Q: What is the target, and where does the binder sit?

A: It is an endonuclease/exonuclease/phosphatase domain-containing protein from Bacteroidota. A 65-residue minibinder rests its strands and loops on a site made mostly of loops. Every structure and outcome here reflects a computed prediction, not a laboratory measurement.

Q: Here is the target sequence: MKSIFAFLSLFFCLNLLSAQEVSLMTYNIRMATESDGADAWSKRKEYLTSQVLFYAPDVMGVQEALPEQMDYLGKHLTGYKHVGVGREGKNKGEFSAIFYNADRLKVLEDDTFWLSETPEKISTGWDAALPRICTYALFKDKKSGEKFYVFNTHFDHVGIEARKNASALILAKIKELNPKNLPAFVSGDLNLEPDSAPIAVLKTELDDTYELAPNGAFGPKGTFNGFKFTEPVTRRIDYIFQVKSNTSKVLKHAILSDSKDLHYPSDHLPVYVLIALKP

And the starting binder: MIEFDVVVNGKTYRLEVPEDDPFGPFPVIRADGILIYARYDNENAVMVQIRVGDEFEELEIPIKS

The two are predicted to dock like this:
């Protein structure tokens, strides 16, 4: 009699490996204004929401979301919750909110800080035209128990020193909050192309996930489409970075150029990455 | 160029916005505790934001007749 002992050990190993992948998205959803005409939020919100639900990212950082857009996403992104406040405090102004799959992820810590000399207060930093914020969360994956940070931001489009100093502030904040060097990601609309000085500051401590996908990044070279469907998308100003770490690995990177009836869902394309937290 | 005046607390400020570049330059006025920012938003409107202390307002200025 030769025994049935060989089948149990293989089943246990497969379950552990499947629990370590996480998907991240960053999406400037363009603020709601009827002056966008055929591309107004009222006309694109259903398609944008359907696109997000189809890709089903575990974490999505948004930018430019006004309170009415936050309400819409909160009601229609079934299974998602969010953290963040508006840049004018509480539920006022544009959000750089983080949406997350609440069935998979638990929030352990979250806060919003201003990209300024006084990060604890509603403020406009350096030469910025507008108050700018970074929202962060520490997540726990309920399946694997792995913890990771996501920082989501929208850099000022006017202030040159503001963007450089905001880069340094985010790096300093990551070091302050993450002394255990957990996996950490920075997402957002940085209003900067890859060869700019503030991006170089971030890359002293972070890797641009666009450069890390083993089969190359999928999609167009850029993220800003300006609602101009007939033009190539060549300006990349939206990013997902990861902290330089030997424990997490980029599996896939895409800039998603989905359209419906010759319209984009936003004037920015979302960036999507699949990460192995512990390869 | 799109030119217009904004009145804040009884004082008039002149703004000039280039009409064909969503990346700037963007007029910014910083005076007397007031911040006024404007941009070419799209072919239909200029967006204006006005901040006075902790209060802010947004205005859309139509550019098509």
């Amino acid at each position: 009699m030769k025994s049935i002992f060989a089948f149990l050990s293989l089943f246990f190993c497969l379950n552990l490996l499947s629990a370590q992948e996480v998907s991240l998205m960053t999406y400037n959803i363009r603020m709601a204004t009827e002056s966008d005409g055929a591309d107004a939020w009222s006309k694109r919100k259903e398609y944008l929401t359907s696109q997000v639900l189809f890709y089903a990212p575990d974490v999505m950082g948004v930018q430019e979301a006004l309170p009415e857009q936050m309400d819409y996403l909160g009601k229609h992104l079934t299974g998602y919750k969010h953290v963040g406040v508006g840049r004018e405090g509480k539920n006022k102004g544009e959000f750089s909110a983080i949406f997350y799959n609440a069935d998979r992820l638990k929030v352990l810590e979250d806060d919003t800080f201003w990209l300024s000399e006084t990060p604890e207060k509603i403020s406009t930093g350096w030469d910025a035209a507008l108050p700018r914020i970074c929202t962060y969360a520490l997540f726990k994956d309920k399946k694997s128990g792995e913890k990771f940070y996501v920082f989501n931001t929208h850099f000022d489009h006017v202030g040159i020193e503001a963007r450089k100093n905001a880069s340094a502030l985010i790096l300093a904040k990551i070091k302050e909050l993450n002394p255990k060097n957990l996996p950490a990601f920075v997402s957002g609309d940085l209003n900067l192309e890859p060869d700019s000085a503030p991006i170089a500051v971030l890359k002293t401590e972070l890797d641009d996930t666009y450069e890390l996908a083993p089969n190359g990044a999928f999609g167009p070279k850029g993220t800003f489409n300006g609602f101009k469907f007939t033009e190539p998308v060549t300006r990349r100003i939206d990013y997902i970075f990861q902290v330089k770490s030997n424990t997490s690995k980029v599996l896939k990177h895409a800039i998603l150029s989905d359209s419906k009836d010759l319209h984009y869902p936003s004037d920015h394309l979302p960036v999507y990455v699949l990460i192995a937290l512990k390869p | 160029m799109i030119e217009f005046d904004v009145v804040v607390n009884g004082k008039t400020y002149r703004l000039e916005v280039p009409e064909d570049d969503p990346f700037g330059p963007f007029p910014v006025i910083r005076a007397d505790g007031i911040l006024i920012y404007a941009r070419y938003d799209n072919e239909n409107a200029v967006m204006v934001q006005i901040r006075v202390g902790d209060e802010f307002e947004e205005l859309e200025i139509p550019i098509k007749s």

Each round is compared with the parent, the best design so far. How would binding shift if the binder took on Asn42 to Gly?

A: It is predicted to weaken. Asn42, on strand 4, hydrogen-bonds to the target's Ser35 and Asp36. The variant has no reliable pose, but glycine lacks the amide those bonds presumably need.

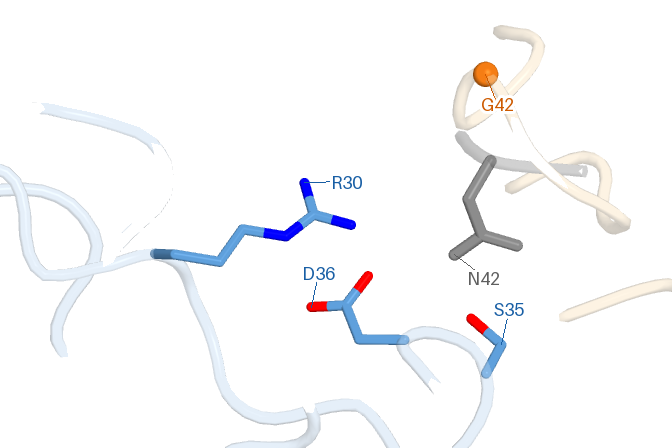
Asn42 to Gly, with the old side chain gray, the new residue orange and the target's Arg30, Ser35 and Asp36 blue. Throughout, dashed lines are the polar contacts of just the one model drawn; the text follows the consensus of the predictions, so the two can differ.

Q: True or false: Arg51 to Tyr strengthens binding.

A: False; predicted binding gets weaker. Arg51, on strand 5, forms a salt bridge with the target's Glu88 and lies against Pro131. Neutral tyrosine cannot keep that charge pair, and its own contacts are uncertain.

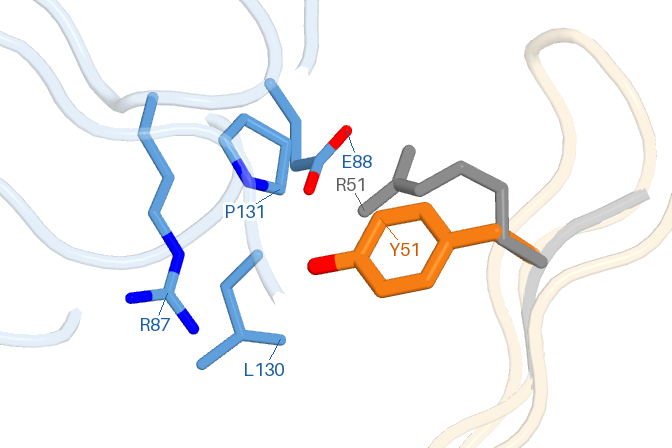
Arg51 to Tyr, beside the target's Glu88 and Pro131.

Q: Describe the change in predicted affinity from Phe56 to Arg.

A: Predicted affinity falls. Phe56, on strand 6, rests against the target's Glu88 and Lys92. The variant cannot be placed reliably; perhaps a flat ring fits there better than a flexible, charged chain.

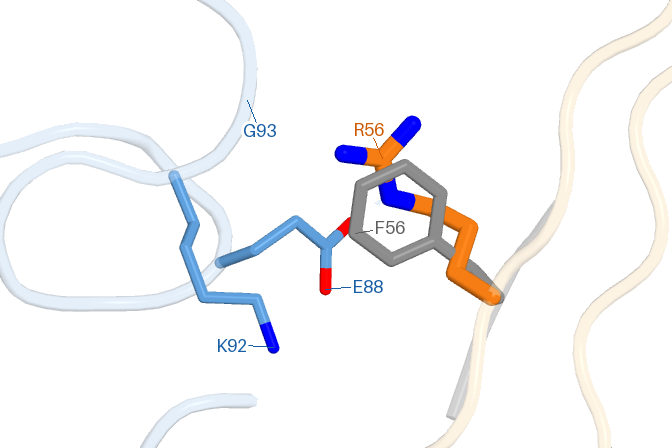
Phe56 to Arg, near the target's Glu88 and Lys92.

Q: Is the Asn44 to Ser variant a poorer binder than the parent?

A: Yes, it is predicted to be poorer. From a loop, Asn44 hydrogen-bonds to the backbone of the target's Ser35. Serine may not reproduce that geometry, though its placement is unresolved.

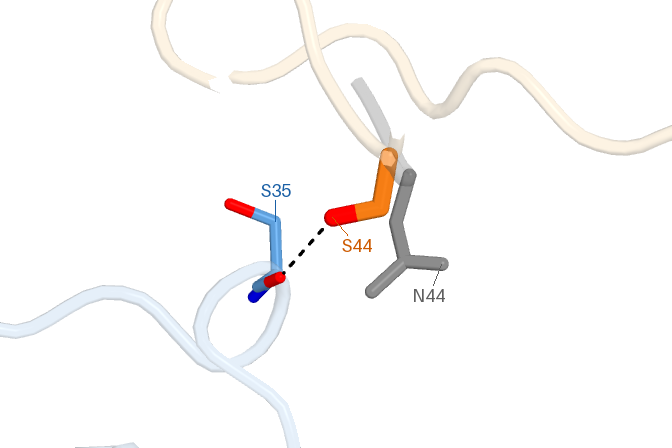
Asn44 to Ser, with the target's Ser35.

Q: Can you tell me whether Asn42 to Arg improves or worsens binding?

A: It worsens predicted binding, leaving no dependable pose. Arginine can donate hydrogen bonds, but is probably too long to meet the target's Ser35 and Asp36 as asparagine does.

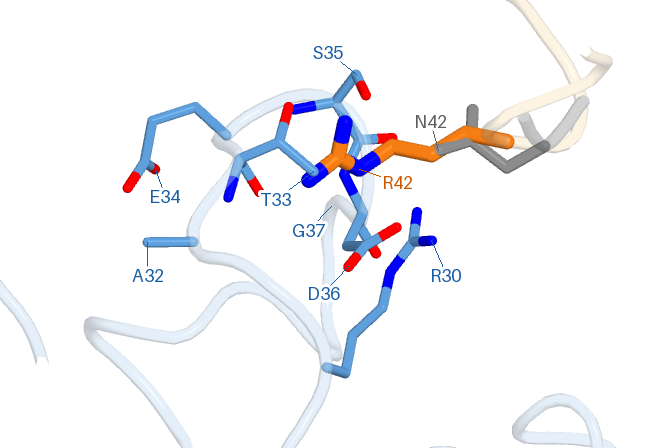
Asn42 to Arg, by the target's Arg30, Ser35 and Asp36.

Q: Does Tyr37 to Pro weaken or strengthen binding?

A: It weakens predicted binding. Tyr37, on strand 4, touches the target's Ala129, Leu130, His157 and Val158, and hydrogen-bonds to His157. The variant's pose is uncertain, but proline lacks a backbone NH and may disrupt the strand.

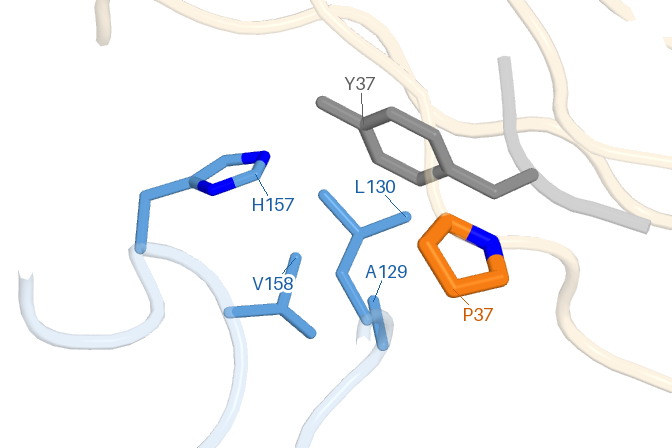
Tyr37 to Pro, among the target's Ala129, Leu130, His157 and Val158.

Q: How would binding shift with Asn44 to Asp?

A: It is expected to weaken, and no clear pose emerges. Aspartate keeps asparagine's size but trades a hydrogen-bond donor for a negative charge, which may spoil the bond to the backbone of the target's Ser35.

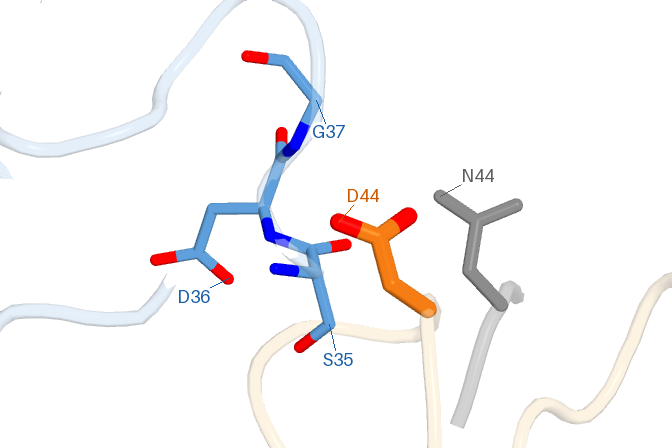
Asn44 to Asp, near the target's Ser35 and Asp36.

Q: True or false: Asn42 to His strengthens binding.

A: False; modelled binding gets weaker, with no trustworthy pose. Since glycine and arginine also lose, the target's Ser35 and Asp36 seem to favor asparagine's particular shape.

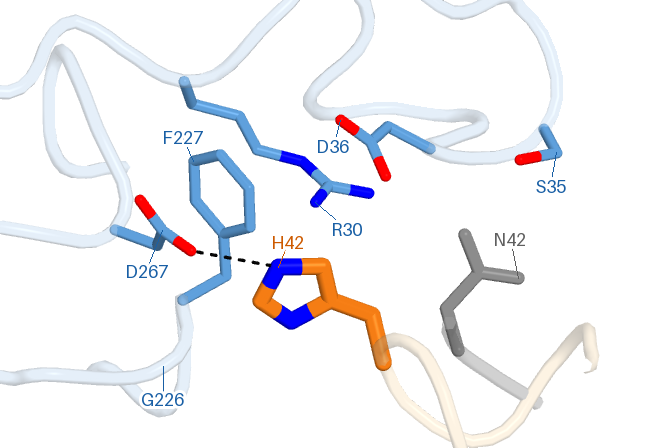
Asn42 to His, with the target's Arg30, Ser35 and Asp36.

Q: Describe the change in predicted affinity from Tyr37 to Lys.

A: Predicted affinity falls, so the starting design remains the parent. Lysine's contacts are unresolved, but its charge may be unwelcome where tyrosine meets the target's nonpolar Ala129, Leu130 and Val158.

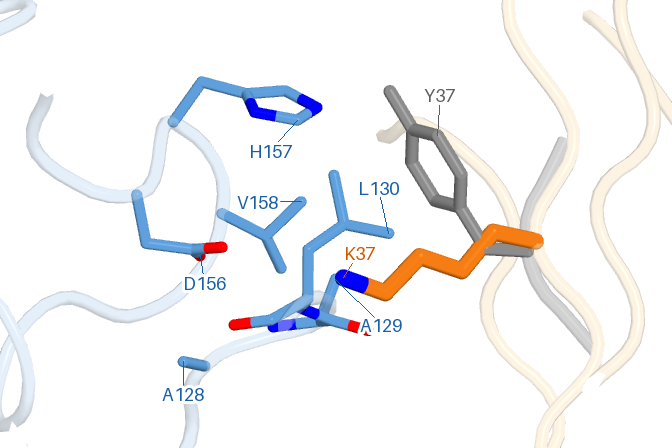
Tyr37 to Lys, beside the target's Leu130, His157 and Val158.

Q: Is the Phe23 to Gln variant a poorer binder than the parent?

A: No, it is predicted to be better, and it becomes the parent. Phe23, in a loop, lies against the target's Phe224, Arg235 and Ile237, whereas glutamine only grazes Arg235.

The binder shifts, however. Its Gln49 gains a hydrogen bond to the target's His157, and its Arg51 now touches the target's Thr124 and bonds to that residue's backbone. These gains may outweigh the losses, which include the binder's Pro22 leaving the target's Phe224, and the binder's Phe26 leaving His157 and Val158.

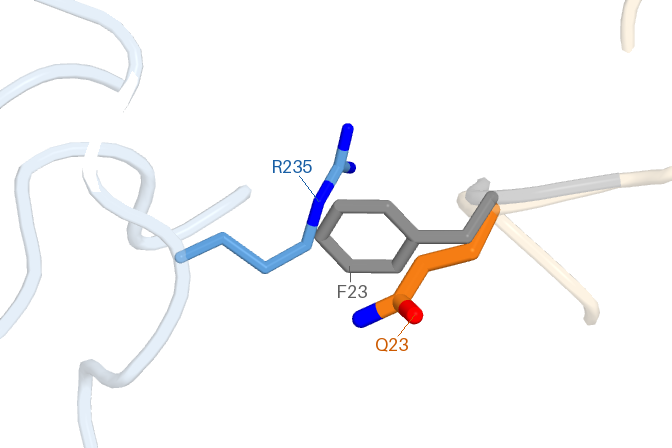
Phe23 to Gln, with the target's Arg235.

Q: Can you tell me whether Arg51 to Trp improves or worsens binding?

A: It greatly worsens predicted binding. In this parent, Arg51 hydrogen-bonds to the target's backbone at Thr124, Trp126 and Ala128. Tryptophan yields no reliable pose; like tyrosine, it probably cannot replace arginine's reach and polar bonding.

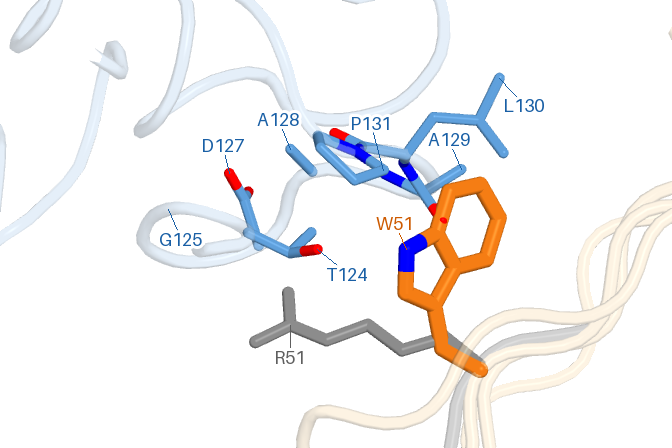
Arg51 to Trp, near the target's Thr124 and Ala128.

Q: Does Ala45 to Lys weaken or strengthen binding?

A: It weakens predicted binding sharply. Ala45, on strand 5, just brushes the target's Ser35. Lysine may crowd that spot, though the pose is too uncertain to tell.

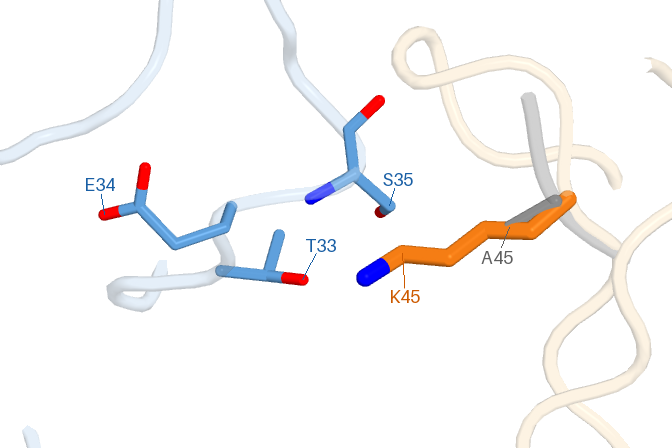
Ala45 to Lys, by the target's Thr33, Glu34 and Ser35.

Q: How would binding shift with Tyr37 to Ala?

A: It is predicted to strengthen greatly, and the substitution is kept. In this parent, Tyr37 touches the target's His157 and Val158 without its original hydrogen bond. Alanine retains the Val158 contact. Meanwhile the binder's Asp21 gains a salt bridge with the target's Arg235, and the binder's Pro22 and Phe26 return to Phe224 and His157, respectively.

A small side chain may let the binder settle, without proline's backbone constraint or lysine's charge. Those two come from the starting design, though, so the comparison is imperfect.

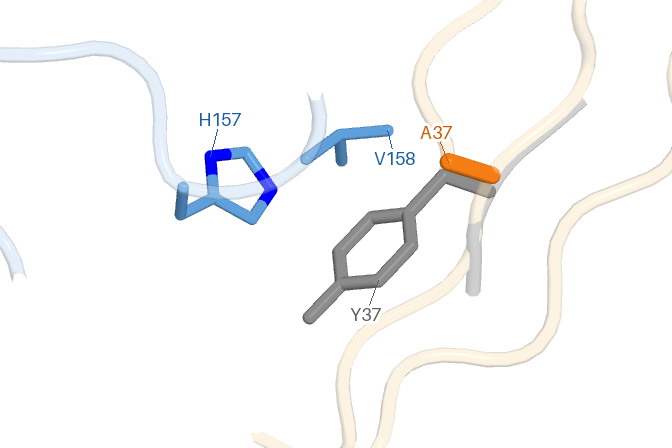
Tyr37 to Ala, beside the target's His157 and Val158.

Q: True or false: Glu60 to His strengthens binding.

A: False; predicted binding gets weaker. At this strand 6 position, both side chains hydrogen-bond to the target's Thr33 and Ser35, so the contacts do not explain the loss.

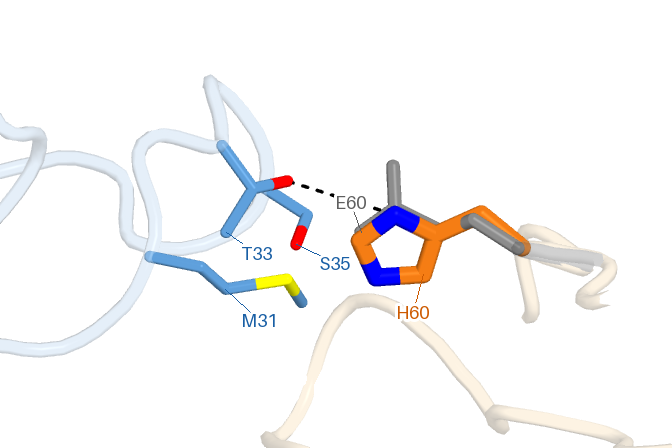
Glu60 to His, with the target's Met31, Thr33 and Ser35.

Q: Describe the change in predicted affinity from Gln49 to Asp.

A: Predicted affinity rises, making this the parent. On strand 5, aspartate gives up glutamine's contact with the target's Ala129 but still touches Leu130 and hydrogen-bonds to His157. The binder's Phe26 and Leu35 gain contact with the target's Val158, so the shorter side chain may allow a closer fit. The binder's Gln23 leaves the target's Arg235, while its Arg39 no longer sits near the like charge of the target's Arg30.

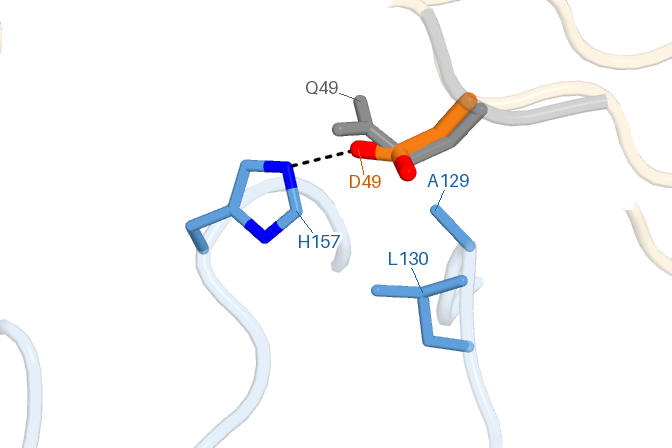
Gln49 to Asp, among the target's Ala129, Leu130 and His157.

Q: Is the Met47 to Arg variant a poorer binder than the parent?

A: No, it is predicted to be about equivalent, and the parent stays. Both side chains lie against the target's Met31 from strand 5, so arginine's hydrocarbon stem may stand in for methionine. The binder's Glu58 also comes near the target's Glu88, without evident net cost.

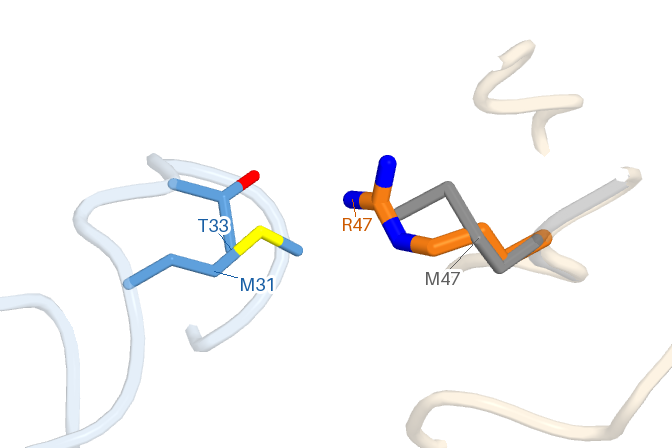
Met47 to Arg, near the target's Met31 and Thr33.

Q: Which design is best overall?

A: The one carrying Phe23 to Gln, Tyr37 to Ala and Gln49 to Asp. It is predicted to bind far better than the start, with a confidently modelled interface.

Its sequence is: MIEFDVVVNGKTYRLEVPEDDPQGPFPVIRADGILIAARYDNENAVMVDIRVGDEFEELEIPIKS

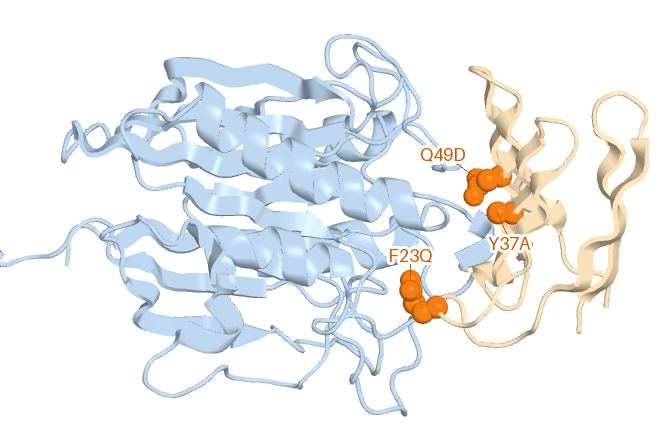
The final complex, with the target pale blue, the binder pale orange and the substituted side chains as orange spheres.

Q: What does this target want from a binder?

A: The predictions favor precise polar anchors: Asn42, Asn44 and Glu60 around the target's Ser35, Arg51 reaching the backbone of the target's Thr124 loop, and a short Asp49 bonding to the target's His157.

They also favor a small Ala37 alongside Phe26 and Leu35 against the target's Val158, and Phe56 against the target's Glu88, Leu130 and Pro131. Binder position 23 does better with glutamine than phenylalanine, while 47 accepts methionine or arginine.

They disfavor replacing either asparagine, and argue against aromatics at 51, proline or lysine at 37, lysine at 45, arginine at 56 and histidine at 60. At 23 and 37, they favor giving up a bulky ring's contacts, apparently for a better fit across the whole interface.